The starting design was a 65-residue minibinder that laid its first and third helices against an SCP2 domain-containing protein from Alphaproteobacteria. All structures and outcomes described here were computed, with the modelled interface as the basis for judgement, and none was measured.

Target sequence: MSMMNHTAPAMRPLSGAVQRLACLAVQPILSRVVKRIAARHSSLFARLGPHQTTDYLIDPVELPFALHLRPDPQALLFRAVPRESLPLSGAAIRGPFLLLLELIDSEEDGDAAFFSRDLEISGDTEAVVRLRNALDDVDGSIAEETADLFGPVGRAILARLRRSYSDATKGNMYT

Starting binder sequence: DEEETEEEREERRREFFRLLVEIFFEVARATGASNFPRFNEEDFLKNPEETFLRFFLFFFFRFFA

Here is the predicted structure of the unmutated complex.
């Protein structure tokens, strides 16, 4: 008799090598982003207050990695981490990539995205709220500054991503 | 059930990776790049993450490295 119905709920059989390669490939991008934002927007740290030493885990569920952010000017860190070796975190936010992008990019509807049922917040919820509010206080848009680091290519990518999350929002409004 | 099934989760991942590949092609056209790898839907459906990673690495080295 075979016990065929209890396959362990496992990570996909994609190897840790794929996850590690993806982390290595995106890491220079993440490093440039966090350094640029910190240099241009030092007021972010004041707005975070005690939460600037919080280790945040940002988890866009479609990707083979999550993002570890420590917005501490004395130990600034923004790195891609493989899902098989996630670090301990004081606060985590998990959800679809486009929802997370909408959260940081939309000035007027960020609260609606923040309370979406597709968004999972764990750990120190106040820390997550403070981070989002600090990012919203940035003159302009964090997403635009990130895209601008990469010139017309980056701006084109952002424009297409913005269209994608706007279409999802409009679809939800037809109910 | 309110929770996403495994099939629904996999479909969301496939649609997201399809979006990213479409973005890479749109950007390639806008910048005049002509030597991007061809998209094979059968390969993508079998392994969307590997297909995405192949396109991402090509894009990264073409435009950012």

On the binder's first helix, Phe16 rested against the target's Glu62, Leu63 and Phe97, Ile23 met its Ile157 and Leu161, and Glu22 and Glu26 formed salt bridges with its Arg160. The third helix presented Leu53 and a row of phenylalanines to a largely nonpolar target surface spanning Val18 to Ile29 and Phe150 to Ile157. Each round made substitutions in the parent, meaning the best binder up to that point.

Round 1 put aspartate in place of Glu49 and histidine in place of Phe60, and the variant was predicted to bind more strongly. Glu49 had leaned on the target's Leu14, whereas the shorter Asp49 hydrogen-bonded to Gln19 and touched Pro64. His60 traded contact with the target's Ile29 for Ala25 and Pro28, and hydrogen-bonded to the Ala25 backbone, which a phenyl ring cannot do. These bonds may have helped, although the binder also shifted and Glu26 lost its salt bridge. The variant became the parent.

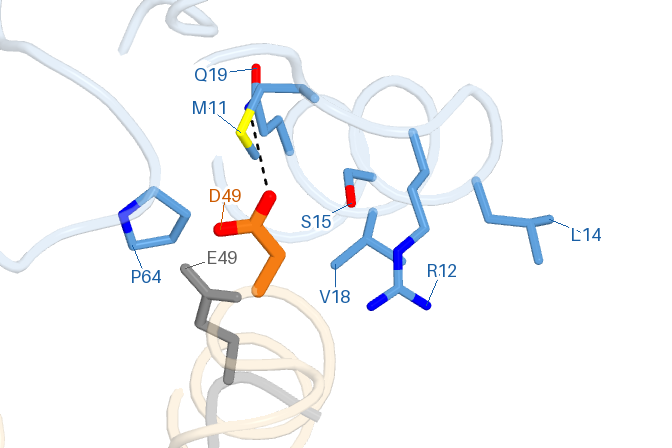
Aspartate in place of Glu49 near the target's Leu14, Gln19 and Pro64, with the old side chain gray, the new one orange and target residues blue. In every panel, a dashed line is a polar contact in that particular model; the description keeps to bonds found in a majority of the models.

Round 2 tried aspartate in place of Glu22, arginine in place of Lys46 and isoleucine in place of Asn47. These were thought to leave the binder less able to bind. Asp22 kept the salt bridge to the target's Arg160, while positions 46 and 47 lost only a faint brush with the target's Arg12. Such small changes did not explain the decline, and the parent stayed.

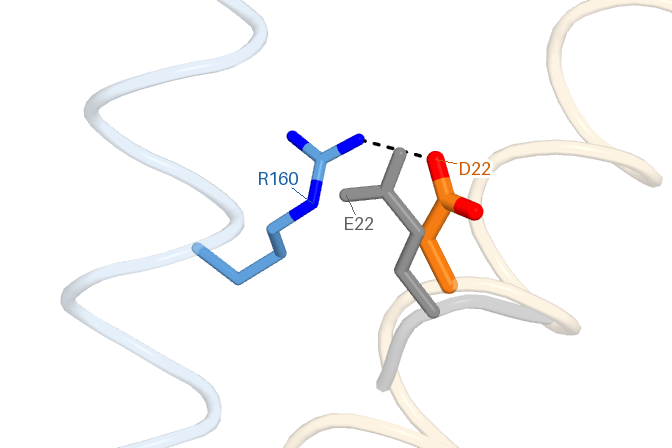
Aspartate in place of Glu22, beside the target's Arg160.

Round 3 introduced tyrosine in place of Glu2, methionine in place of Arg13 and isoleucine in place of Leu57. Predicted binding moved in neither direction to any real extent. Met13 gained a contact with the target's Glu62, but Tyr2 found no lasting partner and Ile57 only grazed the target's Ala25, as leucine had. These positions appeared peripheral, and the parent was kept.

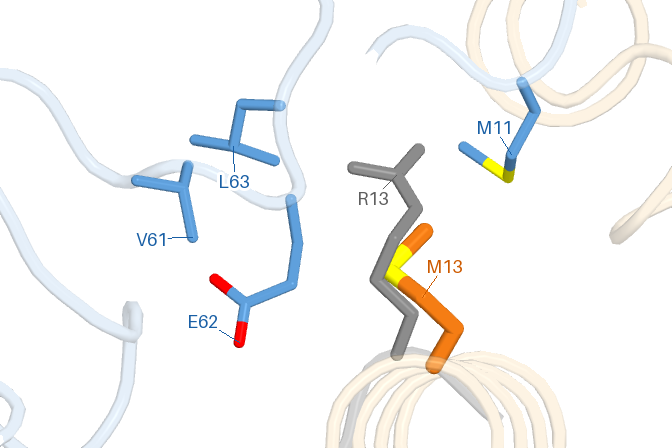
Methionine in place of Arg13, with the target's Met11, Val61, Glu62 and Leu63.

Round 4 placed tryptophan in place of Arg12 and isoleucine in place of Val27. Of parent and variant, the parent was by far the better predicted binder, and the variant could not be positioned reliably. Arg12 had lain against the target's Pro96, and Val27 against its Val153 and Ile157. Either the rigid indole or the extra carbon of isoleucine could have crowded a contact.

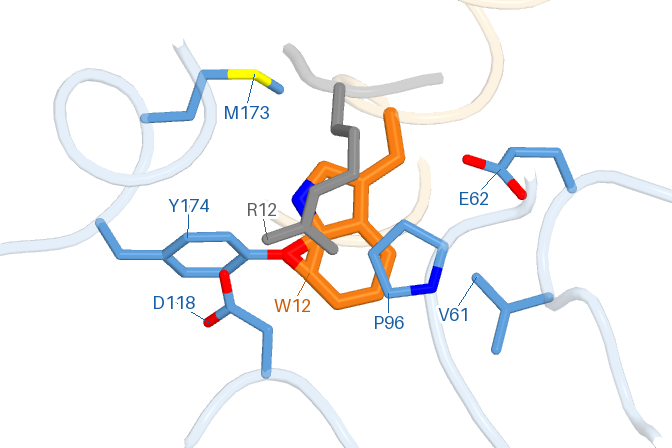
Tryptophan in place of Arg12, with target residues including Val61, Glu62, Pro96 and Asp118.

Round 5 used tyrosine in place of Phe16 and glutamate in place of Leu57. By the model's reckoning this was a much weaker binder, with no dependable placement on the target. Phe16 had nestled among the target's Glu62, Leu63 and Phe97, where an added hydroxyl might lack room or a bonding partner. Position 57 had hardly been in contact, though a new charge there could also have mattered.

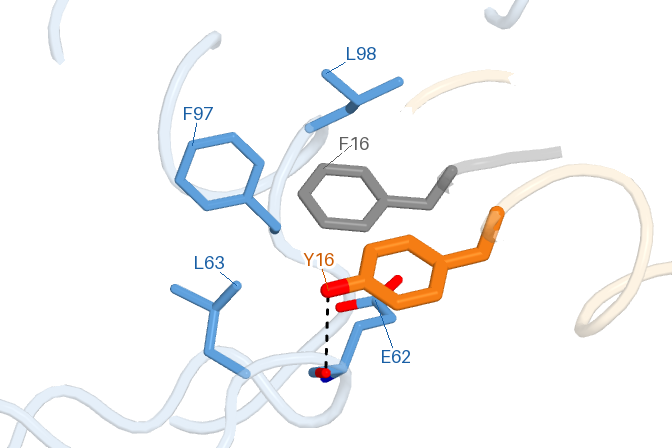
Tyrosine in place of Phe16, with the target's Glu62, Leu63, Phe97 and Leu98.

Round 6 combined tryptophan in place of Phe16, lysine in place of Asp49 and tyrosine in place of His60. With these, the binder's affinity was expected to fall. The binder shifted, and Trp16 left phenylalanine's site for the target's Pro96, Leu98, Leu99 and Asp118. Lys49 gave up the hydrogen bond to the target's Gln19, while Tyr60 retained the one to Ala25. The binder's Leu19, Ile23 and Val27 each lost a nonpolar contact, suggesting that the first helix had been unseated.

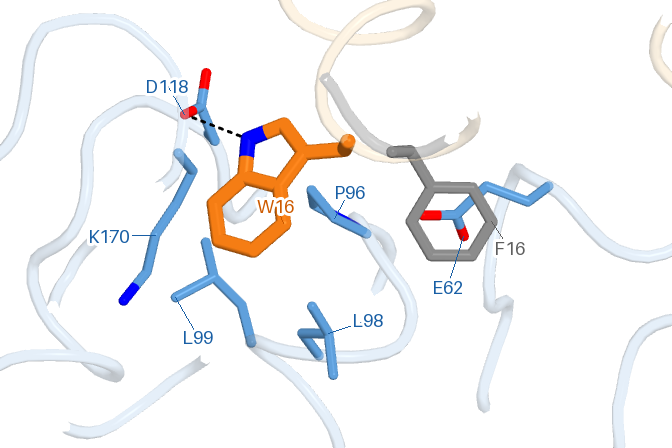
Tryptophan in place of Phe16, with the old binder laid onto the new pose, near the target's Pro96, Leu98, Leu99 and Asp118.

Round 7 brought tryptophan in place of Glu8 and glutamate in place of Phe64, and the variant was predicted to bind about as strongly as the parent. Trp8 reached the target's Val61, Pro96 and Asp118, which glutamate had not. Glu64 still touched the target's Pro28 but let go of Ile29, which the binder's Phe63 picked up. Gains and losses may have cancelled, and neither substitution was kept.

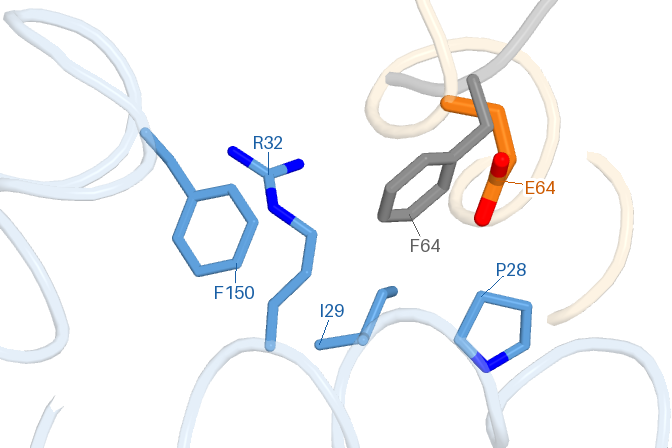
Glutamate in place of Phe64, with the target's Pro28, Ile29, Arg32 and Phe150.

Round 8 paired lysine in place of Arg12 with tyrosine in place of Phe16. The pair was thought to leave the binder far less able to bind. No trustworthy arrangement emerged to replace the contacts of Arg12 with the target's Pro96 and of Phe16 with its Leu63 and Phe97. Lysine preserved the positive charge, and tyrosine recurred from round 5, so suspicion fell on the hydroxyl without clearing lysine.

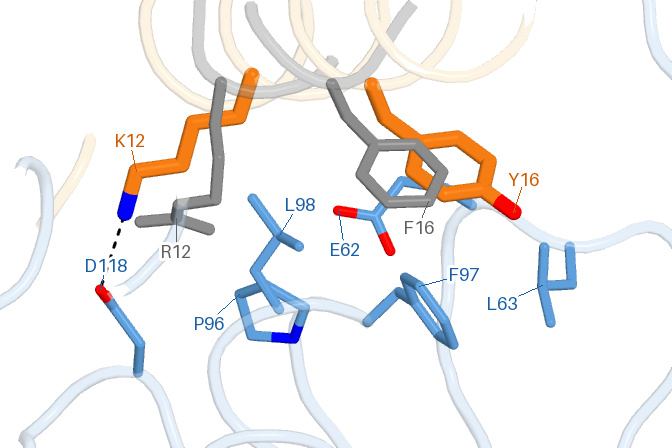
Tyrosine in place of Phe16 and lysine in place of Arg12, with target residues including Glu62, Leu63, Pro96 and Phe97.

Round 9 set tyrosine in place of Glu6 and glutamate in place of Leu19. The direction of predicted binding was downward. Position 6 stayed clear of the target in both forms. Leu19 had fitted against the target's Leu98, Arg160 and Leu161, whereas Glu19 made only a hydrogen bond to Ser164, and the binder moved. A carboxylate was probably a poor exchange for leucine on this greasy patch.

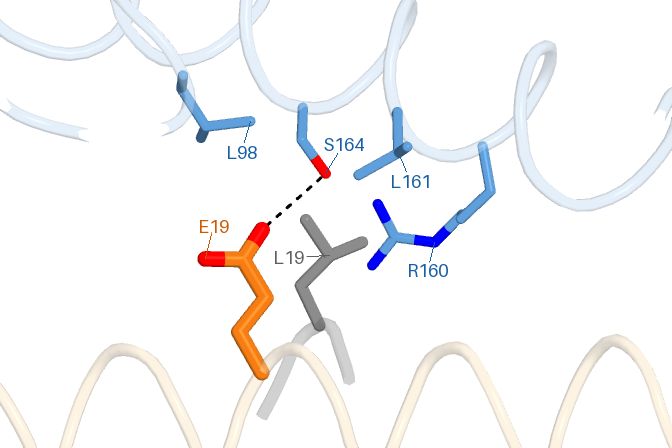
Glutamate in place of Leu19, with the target's Leu98, Arg160, Leu161 and Ser164.

Round 10 tested methionine in place of Glu3 and tyrosine in place of Phe16. Between the two designs, the prediction heavily favored the parent, and again the variant had no reliable position. Glu3 had merely skimmed the target's Arg117. Tyr16 had now given the same result with three different companions, strongly suggesting that the site beside the target's Leu63 and Phe97 did not tolerate its hydroxyl.

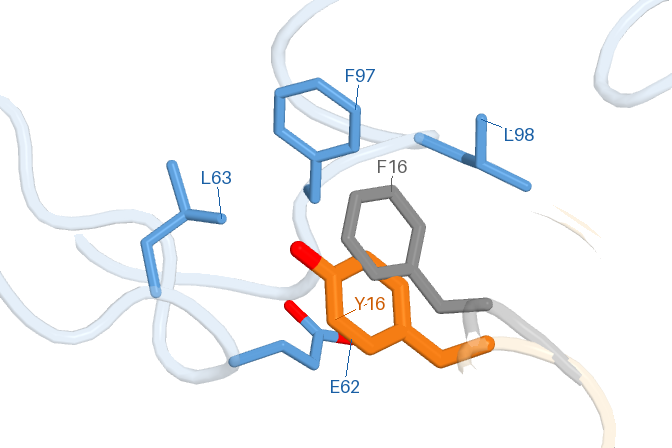
Tyrosine in place of Phe16, beside the target's Glu62, Leu63, Phe97 and Leu98.

Round 11 put lysine in place of Glu15, valine in place of Ala30 and tyrosine in place of Phe52. The model reckoned the variant a stronger binder than the parent. Tyr52 kept phenylalanine's contact with the target's Pro64, added Leu14 and hydrogen-bonded to the Glu62 backbone, so this hydroxyl had a partner. Val30 reached the target's Pro152, while Lys15 only brushed Met173. The binder shifted, and Asp49 bonded to the backbone of the target's Ser15. Their separate contributions were unknown, and all three substitutions passed into the new parent.

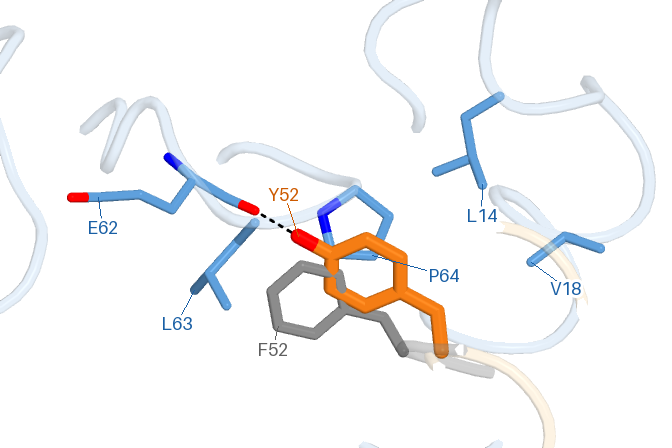
Tyrosine in place of Phe52, with the target's Leu14, Val18, Glu62, Leu63 and Pro64.

Round 12 tried lysine in place of Arg12 and tryptophan in place of Phe56. Carrying both, the binder was expected to lose much of its affinity. Lys12 exchanged contacts with the target's Val61 and Glu62 for a salt bridge to Asp118. Phe56 had sat among the target's Ala22, Pro64 and Phe65, but Trp56 lay against Val18, Leu21 and Ala22, and His60 lost its backbone hydrogen bond. The larger ring may not have fitted the original site.

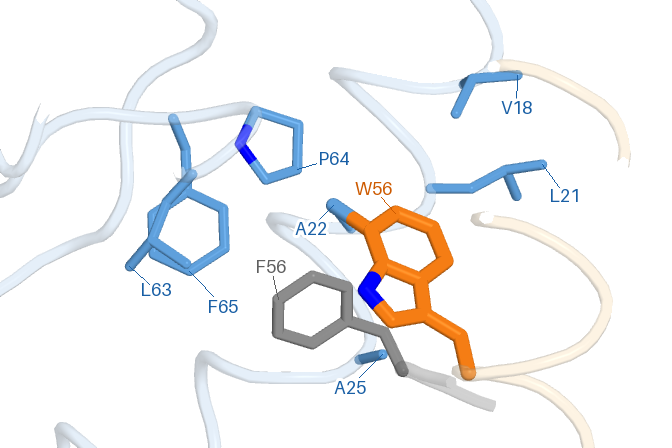
Tryptophan in place of Phe56, with target residues including Val18, Leu21, Ala22, Pro64 and Phe65.

Round 13 combined aspartate in place of Glu26, lysine in place of Asp49 and phenylalanine in place of Tyr52. The variant was predicted to bind less strongly. Asp26 gained a salt bridge to the target's Arg160, but the binder shifted and neither Lys49 nor Phe52 held any steady contact. The hydrogen bonds to the target's Ser15 and Glu62 went with them, which probably loosened this end of the third helix.

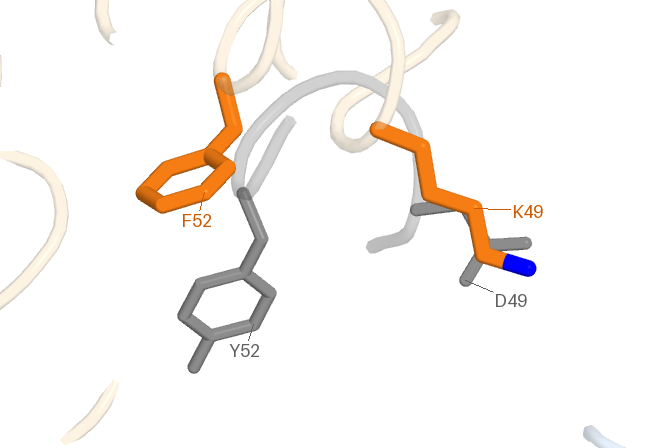
Phenylalanine in place of Tyr52 and lysine in place of Asp49, with the old binder laid onto the new pose and no target residue near enough to draw.

Round 14 took aspartate in place of Glu26 with leucine in place of Phe63. These were thought to leave the binder better able to bind. Glu26 had only grazed the target's Ala156, and Asp26 again paired with Arg160. Leu63 kept all of phenylalanine's target partners, Ile29, Phe150, Val153 and Ile157, while the binder's Ile23, Phe56 and Phe64 gained contacts. The smaller side chain may have let the helices settle closer, though the salt bridge could equally explain the gain. This variant became the parent.

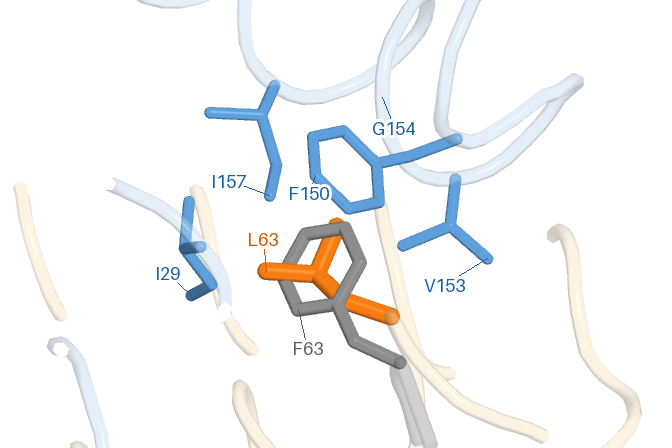
Leucine in place of Phe63, with the target's Ile29, Phe150, Val153 and Ile157.

Round 15 introduced asparagine in place of Glu10, lysine in place of Asn35 and alanine in place of Leu53. Predicted binding stayed about level. Asn10 scarcely met the target, and Lys35 had no steady contact. Ala53 nearly lost leucine's hold on the target's Val18 and Leu21, but the binder's Leu57 moved onto Leu21, perhaps compensating. The parent was retained.

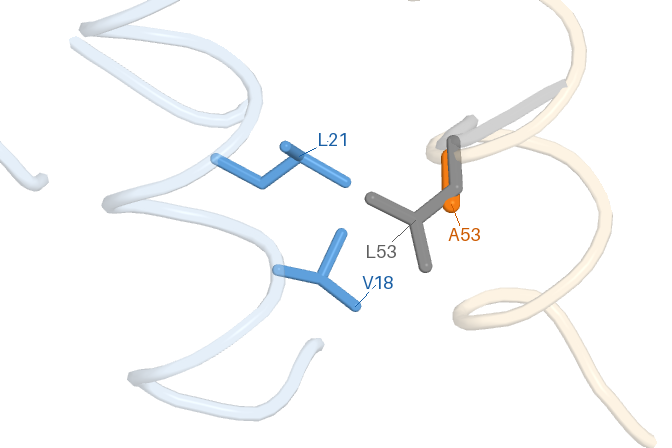
Alanine in place of Leu53, with the target's Val18 and Leu21.

Round 16 used arginine in place of Phe16 and glutamate in place of Tyr52. Of the two designs, the parent was much the better predicted binder. Arg16 touched the target's Glu62 but abandoned Leu63 and Phe97, and Glu52 kept neither tyrosine's packing nor its hydrogen bond. Charged side chains apparently could not stand in for this pair of rings, although their separate costs were unknown.

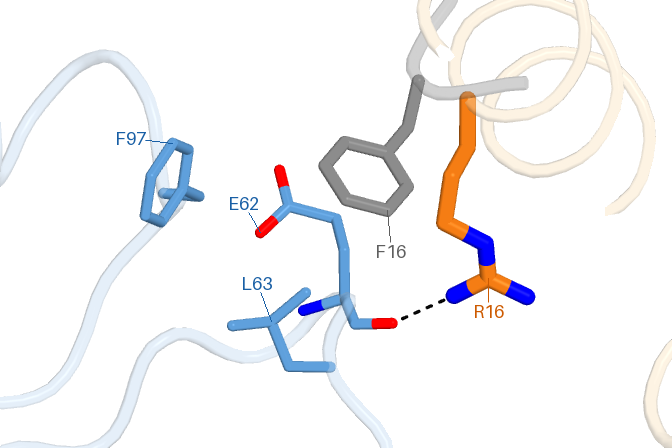
Arginine in place of Phe16, with the target's Glu62, Leu63 and Phe97.

Round 17 paired asparagine in place of Asp49 with histidine in place of Phe56. By the model's reckoning, the variant was a far weaker binder. Asn49 still lay on the target's Leu14 and Val18 but lost the hydrogen bonds to Ser15. His56 touched only the target's Ala25, leaving Ala22, Val26, Pro64 and Phe65, and His60 lost its backbone bond. A smaller, polar ring seemed as ill suited to this nonpolar site as the larger tryptophan had.

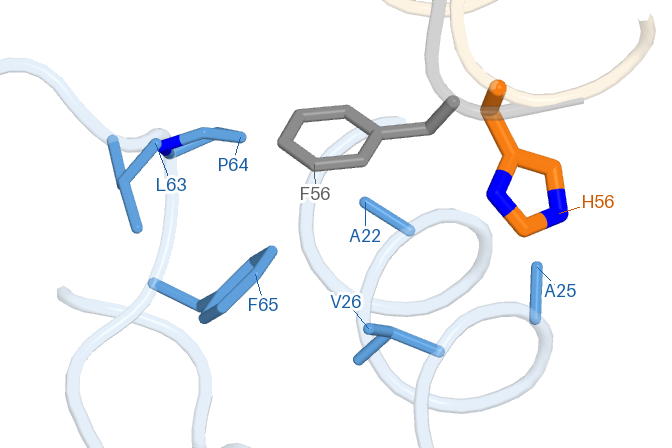
Histidine in place of Phe56, with target residues including Ala22, Ala25, Val26, Pro64 and Phe65.

Round 18 put glutamate in place of Arg12 and glutamate in place of Asp26. With these, affinity was expected to drop. Arg12 had rested on the target's Val61, Glu62 and Pro96, whereas Glu12 brought a like charge close to Glu62. Glu26 touched the target's Arg160 without aspartate's salt bridge. Both changes plausibly worsened the charge pairing, and the parent stayed.

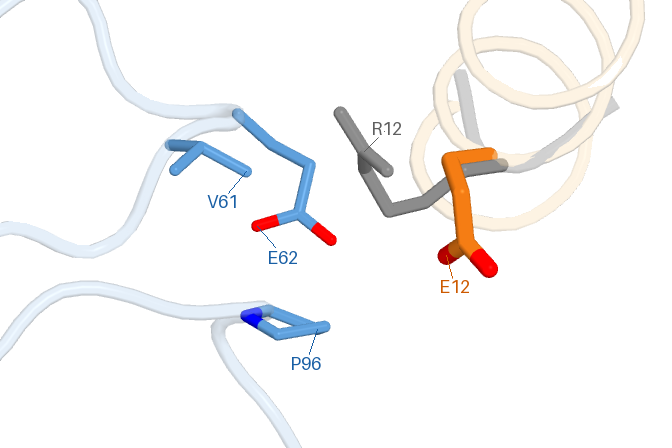
Glutamate in place of Arg12, with the target's Val61, Glu62 and Pro96.

The best design overall was the round 14 variant, predicted to bind far better than the start and modelled with a confident interface. It carried the substitutions to Lys15, Asp26, Val30, Asp49, Tyr52, His60 and Leu63.

Final binder sequence: DEEETEEEREERRRKFFRLLVEIFFDVARVTGASNFPRFNEEDFLKNPDETYLRFFLFFHFRLFA

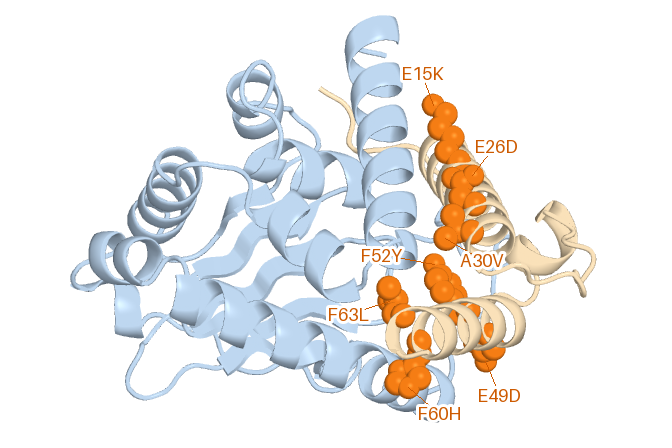
The whole final complex, with the target pale blue, the binder pale orange and the side chains that differ from the start as orange spheres.

Taken together, the predictions favored a closely fitted nonpolar core, though substitutions always came in groups and so each preference was an inference. The binder did best with phenylalanine at 16, against the target's Leu63 and Phe97, and at 56, against its Ala22, Val26, Pro64 and Phe65. Aliphatic side chains at binder positions 19, 23, 27, 30 and 63 covered the target's Leu98 and the stretch from Phe150 to Leu161.

Around that core, the predictions favored polar groups with specific partners. The binder's Asp49, Tyr52 and His60 bonded to the backbone of the target's Ser15, Glu62 and Ala25 respectively, Glu22 and Asp26 paired with the target's Arg160, and Arg12 lay beside its Glu62. Binder positions 53 and 64 appeared more forgiving. The changes to avoid, by these predictions, were larger or more polar side chains at 16 and 56, a charge at 19, replacement of Arg12, and loss of the hydrogen bonds at 49 and 52.